# Shaping a nanobody against a DUF433 protein

A lone tryptophan is the most distinctive residue of this mostly helical site on the target, a DUF433 domain-containing protein from Cyanophyceae. All structures and binding effects described here come from computation, not measurement.

Target sequence: MRVAQIVMDYLAYGWSVEEMCRQHPYLTYSEAHATMGYYFDHQEEIDQEIKQEWEQVQESIKESVPSPFYSRMKAKGLL

Starting nanobody: QVQLVESGGGLVQAGDSLRLSCAASGRTDSDYDSGWFRQALGKEREFVAVIIWRVGIAYYTDSVKGRFTISRDNAKNTVYLQMNSLKPEDTAVYYCARRPRNEGGPIEAPDNYDYWGQGTQVTVSS

Structure prediction before any mutation:
């Protein structure tokens, strides 16, 4: 979720890390830079994961199951 | 160059549905975010929806969320806007548009879009 938000801030708005941190008060520069660096190194993989998570949210109307994408990114320490 | 042609507009009653199509032709040499804007008589062109090329995620203006759905068919090089539960205030000329990936700027700003169709009229009577 947080990784996806950072990546979508870039894809939809072209925000810099500075603007991302201005808009998200709990996000540090280090976290934003690390997230974007990881994204560019794994761009196709993360794009596909974001797409799949979005499709899941649209289908599963909310039965409170954490998304697989969120769980994987959290396990990697990127959240 | 890319040409965008909208179709599917028309006159409908409040509560009806319409599906707009935007066919792209010509040489497409890079990926683009594809979206829809609309312009009611006497008003400025306003953002309706966009689908982000890399991830397929859609953004919508608040007044159409839950009623409109943008989608695309890459094989046909076509973007669609499914408009359900139409209201008289949805009356406008609807334009499809494309913007280049990674140019920055808000998805809502028409100035960030390079290619535009000629528009299709949607009229919703009460």
């Amino acid at each position: 979720m947080r990784v996806a938000q950072i990546v979508m801030d870039y894809l939809a708005y072209g925000w810099s890390v500075e603007e991302m941190c201005r808009q998200h008060p709990y996000l540090t520069y280090s976290e934003a830079h690390a997230t974007m660096g990881y994204y560019f190194d794994h761009q196709e993989e993360i794009d596909q994961e974001i797409k799949q998570e979005w499709e899941q949210v649209q289908e599963s109307i909310k039965e409170s199951v954490p998304s697989p994408f969120y769980s994987r990114m959290k396990a990697k320490g990127l959240l | 160059q890319v040409q965008l042609v909208e179709s599917g507009g028309g006159l409908v009653q409040a509560g009806d549905s319409l599906r707009l199509s935007c066919a792209a032709s010509g040489r497409t040499d890079s990926d683009y975010d594809s979206g829809w804007f609309r312009q009611a008589l006497g008003k400025e062109r306003e953002f309706v929806a966009v689908i982000i090329w890399r991830v397929g995620i859609a953004y919508y203006t608040d007044s159409v969320k839950g009623r409109f759905t943008i989608s695309r068919d890459n094989a046909k090089n076509t973007v669609y806007l499914q408009m359900n539960s139409l209201k008289p205030e949805d009356t406008a000329v609807y334009y499809c548009a494309r913007r280049p990936r990674n140019e920055g700027g808000p998805i809502e700003a028409p100035d960030n879009y390079d290619y535009w169709g000629q528009g299709t009229q949607v009229t919703v009577s009460s």

Numbering runs sequentially along each chain, not by an antibody scheme. Each step alters the best design so far within its binding loops, CDR1, CDR2 and CDR3.

Step 1. CDR2 receives tyrosine in place of Arg54, alanine in place of Val55 and threonine in place of Ile57. The starting binder has no reliable placement, so its contacts are unknown. Applied to this binder, the substitutions are predicted to be detrimental, and they are dropped. The variant also lacks a clear pose, so contacts offer no explanation.

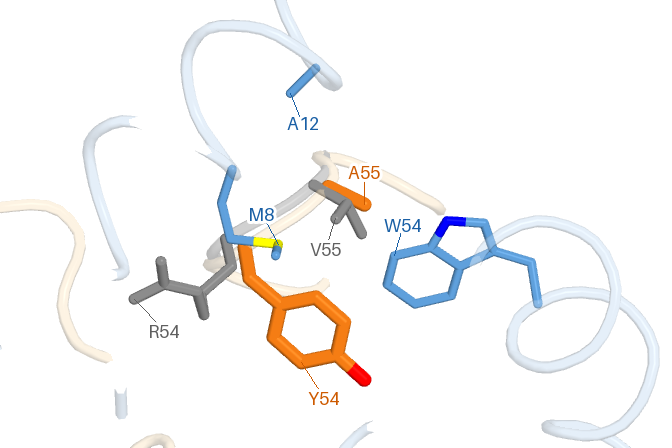
Tyr54 and Ala55 near target Met8, Ala12 and Trp54, with old side chains gray, new ones orange and target residues blue. In every panel, a dashed line is a polar contact in that particular model; only those that persist from model to model count as bonds in the text.

Step 2. The same starting loop takes leucine in place of Ile52, aspartate in place of Gly56 and proline in place of Ala58. What this does to predicted binding is strengthen it, and all three are kept. A definite pose emerges: Leu52 meets target Leu11 and Ala12, Asp56 forms a salt bridge with target Lys51, and Pro58 rests on target Trp54. Charge pairing, nonpolar packing and a stiffer loop may all contribute.

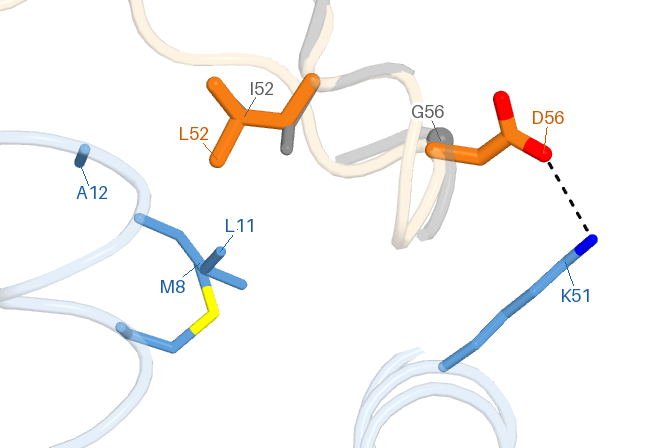
Leu52 and Asp56 with target Met8, Leu11, Ala12 and Lys51.

Step 3. Glycine goes in place of Val55, which nestles among target Met8, Leu11, Asp47 and Ile50. CDR3 takes serine in place of Asn102, which touches target Leu11, and proline in place of Gly104, which grazes target Tyr13 and Gly14. In this variant, modelled binding is far weaker than in the best design so far. No reliable pose remains, perhaps because glycine leaves a hydrophobic patch uncovered.

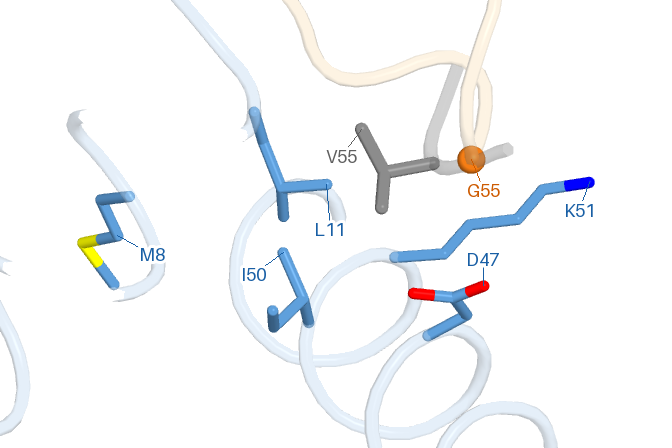
Gly55 with target Met8, Leu11, Asp47, Ile50 and Lys51.

Step 4. The binder takes proline in place of Ile57, tryptophan in place of Tyr59 and tyrosine in place of Gly105. The two CDR2 residues share target Met8 and touch target Trp54 and Ala12 respectively, while Gly105 skims target Ala12 through Gly14. The predicted consequence for complex formation is a large loss. Placement becomes uncertain; proline may distort the loop, and the larger rings may not fit.

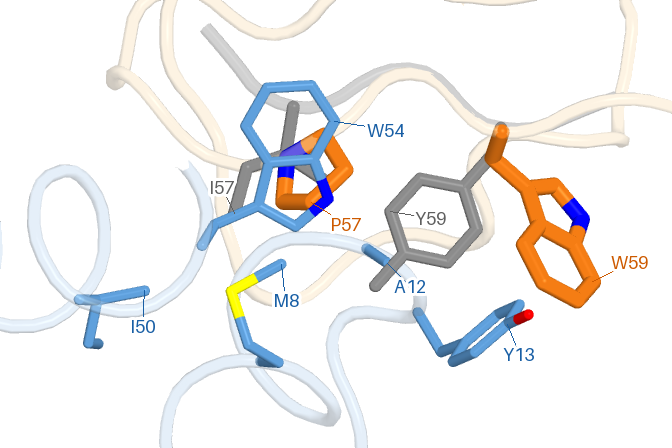
Trp59 and Pro57 with target Met8, Ala12, Tyr13, Ile50 and Trp54.

Step 5. Next come leucine in place of Arg54, which pairs with target Asp47, tryptophan in place of Tyr59, against target Met8 and Ala12, and tyrosine in place of Asn102, against target Leu11. Relative to the best design so far, they seem to strongly disfavor the modelled complex. No dependable pose results. Leucine cannot keep the salt bridge, though either new ring could also be responsible.

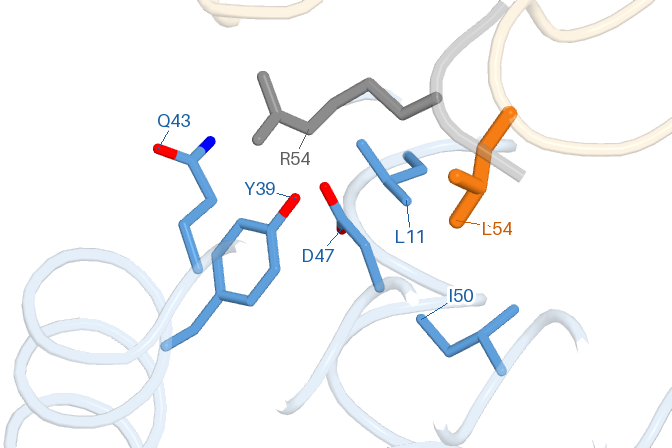
Leu54 with target Leu11, Tyr39, Gln43, Asp47 and Ile50.

Step 6. Glutamine in place of Asp56 and methionine in place of Pro58 change the partners of target Lys51 and Trp54. CDR3 takes phenylalanine in place of Pro106, which brushes target Ala12 and Tyr13. From what the model says, this likely diminishes binding greatly. The pose is unresolved, and losing a charge pair and two backbone-stiffening prolines is a plausible cause.

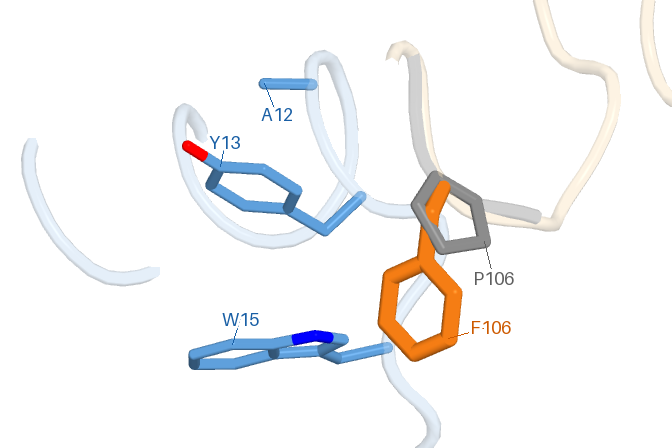
Phe106 with target Ala12, Tyr13 and Trp15.

Step 7. CDR2 receives lysine in place of Arg54, proline in place of Asp56 and threonine in place of Pro58. The old residues meet target Asp47, Lys51 and Trp54 respectively. The set is predicted to be very detrimental, and it leaves no clear pose. Lysine preserves the positive charge, but proline cannot pair with target Lys51 and may reshape the loop.

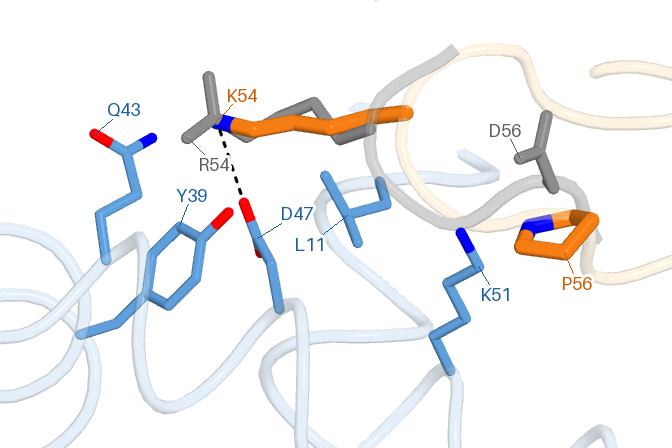
Lys54 and Pro56 with target Leu11, Tyr39, Gln43, Asp47 and Lys51.

Step 8. CDR3 takes tyrosine in place of Glu103 and serine in place of Asp111; neither acid steadily touches the target. The computed effect is to leave binding about as it is, so neither substitution is kept. Tyr103 only grazes target Tyr10, Leu11 and Gly14, probably too lightly to matter, and Ser111 makes no lasting contact.

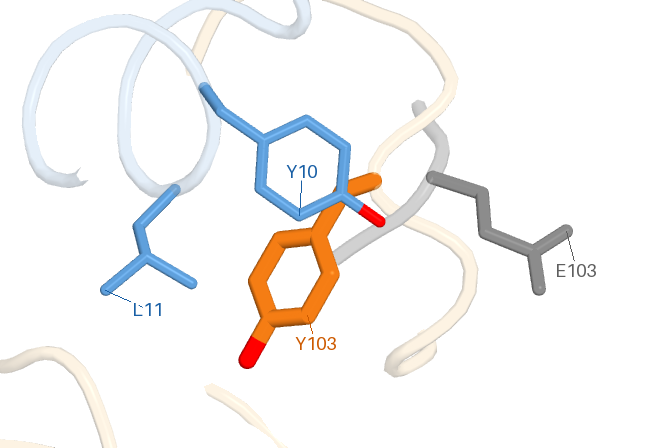
Tyr103 with target Tyr10 and Leu11.

Step 9. Tryptophan goes in place of Tyr59, against target Met8 and Ala12, and tyrosine in place of both Gly104 and Ile107. Gly104 skims target Tyr13 and Gly14, while Ile107 lies against target Ala12 and Tyr13, hydrogen bonding backbone to backbone with the alanine. This variant is expected to bind far more weakly. It has no settled placement, suggesting too much bulk where the backbones approach closely.

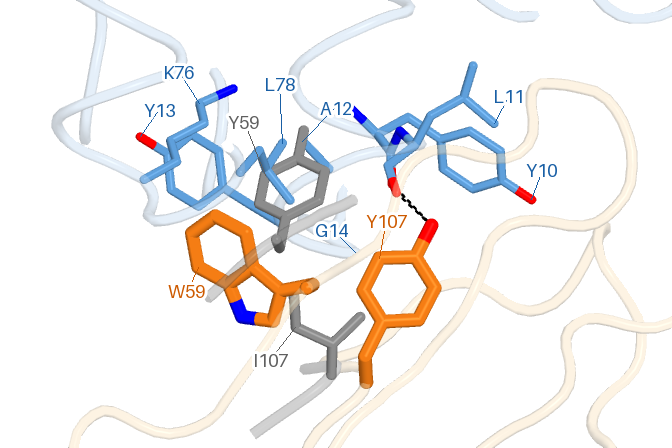
Tyr107 and Trp59 with target Tyr10, Leu11, Ala12, Tyr13 and Gly14.

Step 10. Alanine goes in place of Asp56, the partner of target Lys51. CDR3 takes serine in place of Glu103, which lacks steady contacts, and arginine in place of Pro106, which brushes target Ala12 and Tyr13. The computed consequence is a large loss, with no trustworthy pose. Every replacement of Asp56 has accompanied a loss, which implicates its salt bridge without isolating it.

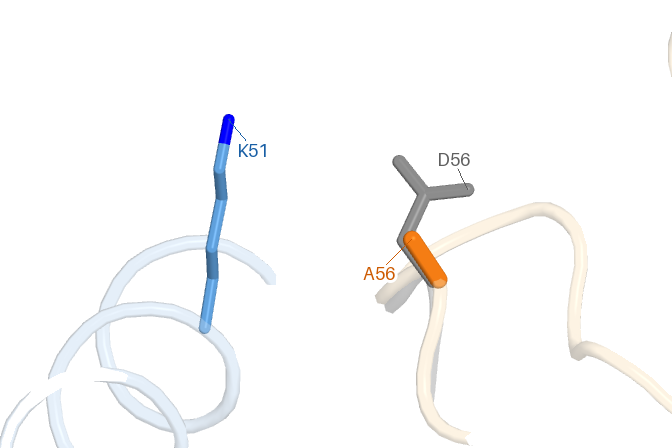
Ala56 with target Lys51.

Step 11. CDR2 receives glutamate in place of Val55, leucine in place of Ile57 and serine in place of Tyr59, changing three residues gathered around target Met8. In the prediction, this seems to disfavor complex formation, and the pose is uncertain. Glutamate probably suits neither the nonpolar patch nor nearby target Asp47, and serine offers less packing surface than tyrosine.

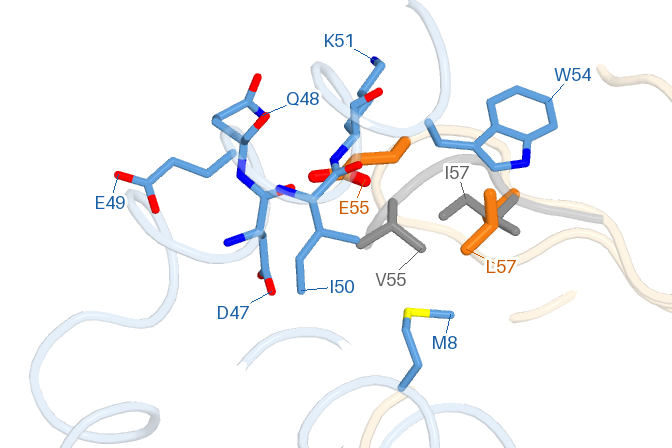
Glu55 and Leu57 with target Met8, Asp47, Ile50, Lys51 and Trp54.

Step 12. Phenylalanine goes in place of both Asp33, a CDR1 residue grazing target Leu11, and Leu52, which meets target Leu11 and Ala12. Methionine goes in place of Gly105, which skims target Ala12 through Gly14. According to the model, binding likely diminishes sharply, so the step 2 design still stands. No clear placement survives, possibly because three larger side chains crowd one short stretch of target.

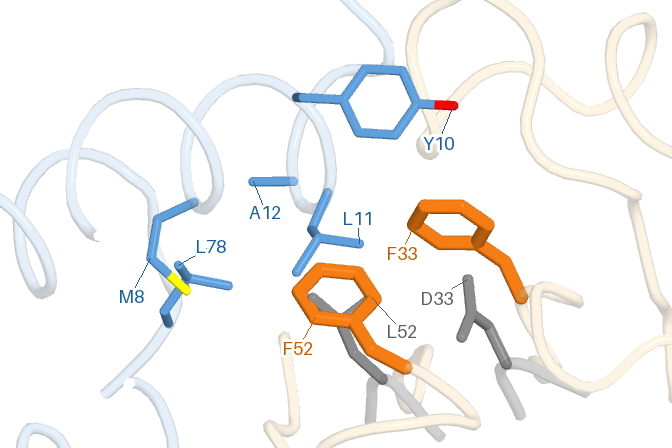
Phe52 and Phe33 with target Met8, Tyr10, Leu11 and Ala12.

Step 13. CDR3 takes arginine in place of Gly104, serine in place of Gly105 and serine in place of Asn112. Both glycines lightly touch the target around Tyr13 and Gly14; the asparagine has no steady contact. These substitutions are predicted to be beneficial and are carried forward. Arg104 lies against target Tyr10 and Gly14, Ser105 brushes target Ala12 and Tyr13, and Ser112 stays unengaged. Elsewhere, Arg54 reaches target Gln43, while Leu52 loses its packing. The long Arg104 side chain may help by widening the interface.

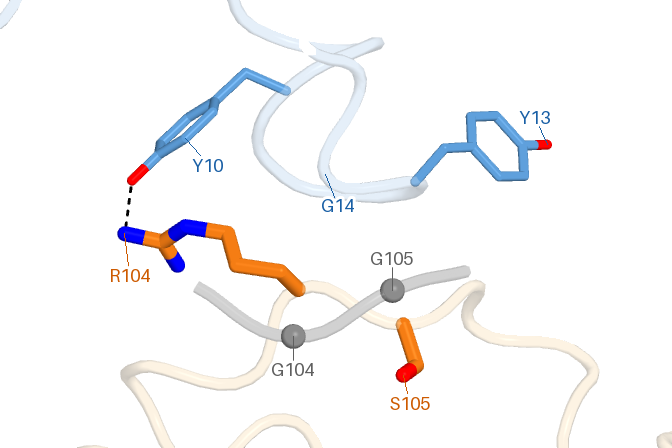
Arg104 and Ser105 with target Tyr10, Tyr13 and Gly14.

Step 14. Phenylalanine goes in place of Ile57, which touches target Met8 and Trp54. With it come valine in place of Arg104, against target Tyr10 and Gly14, and tryptophan in place of Pro106, grazing target Ala12 and Tyr13. What they do to modelled binding is weaken it greatly, and they are discarded. The pose is undefined; the rings may overfill their spaces, and valine lacks arginine's reach.

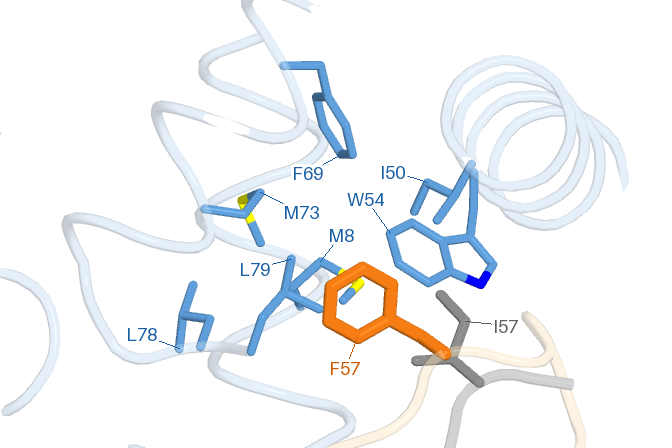
Phe57 with target residues including Met8, Ile50 and Trp54.

Step 15. CDR1 takes lysine in place of Asp31 and methionine in place of Ser34, and CDR3 takes tyrosine in place of Glu103. None of the old residues steadily touches the target. Predicted binding is stronger in this variant, which becomes the best design so far. Tyr103 settles against target Tyr10 and Leu11, and Pro106 takes over from Ile107 on target Tyr13. The same tyrosine brought no gain in step 8, so any benefit may depend on its new CDR3 neighbors or on the CDR1 substitutions, which make no lasting contact themselves.

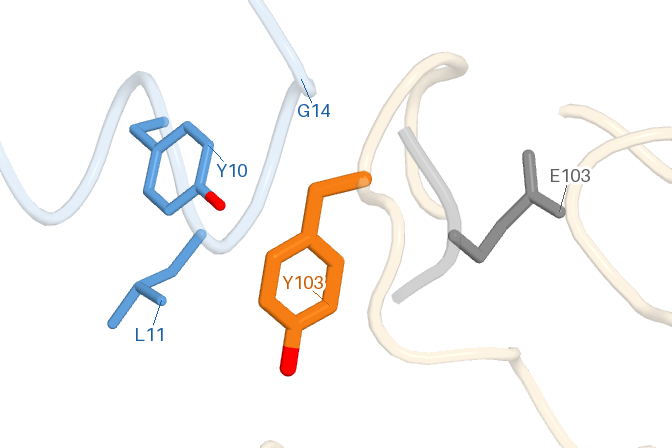
Tyr103 with target Tyr10, Leu11 and Gly14.

Step 16. CDR3 receives aspartate in place of Asn102, by now without steady contacts, and valine in place of Ile107, which holds target Ala12 through packing and a backbone hydrogen bond. The predicted consequence is a gain, and both are kept. Val107 preserves both interactions and Asp102 adds none, so the contacts do not explain the improvement.

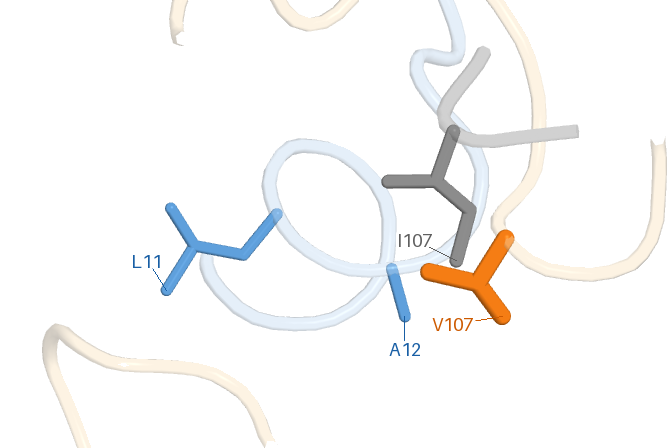
Val107 with target Leu11 and Ala12.

The best design overall combines steps 2, 13, 15 and 16. It has a confidently modelled interface and is predicted to bind far better than the start.

Final nanobody: QVQLVESGGGLVQAGDSLRLSCAASGRTDSKYDMGWFRQALGKEREFVAVILWRVDIPYYTDSVKGRFTISRDNAKNTVYLQMNSLKPEDTAVYYCARRPRDYRSPVEAPDSYDYWGQGTQVTVSS

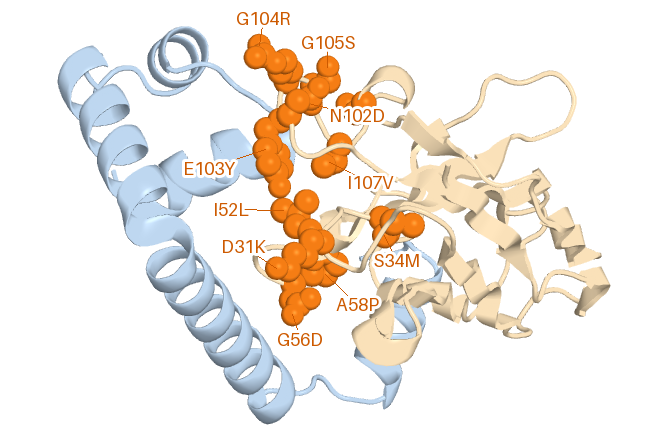
The final complex, with the target pale blue, the binder pale orange and side chains that differ from the start as orange spheres.

The predictions favor a CDR2 that covers target Met8, Ala12, Ile50 and Trp54 with modest nonpolar side chains (Leu52, Val55, Ile57 and Pro58) and the ring of Tyr59. Complementary charges flank this patch, with Arg54 facing target Asp47 and Asp56 facing target Lys51.

In CDR3, they favor aromatic Tyr103 against target Tyr10 and Leu11, compact Pro106 against target Tyr13, and small, branched Val107 against target Ala12. Hydrogen bonds run from Arg99 and the Val107 backbone to the target's backbone at Leu11 and Ala12 respectively.

They disfavor removing either salt bridge, putting glycine or an acid at binder position 55, and adding bulkier rings at binder positions 52, 57, 59, 106 or 107. Because the substitutions always come in groups, each of these preferences remains an inference.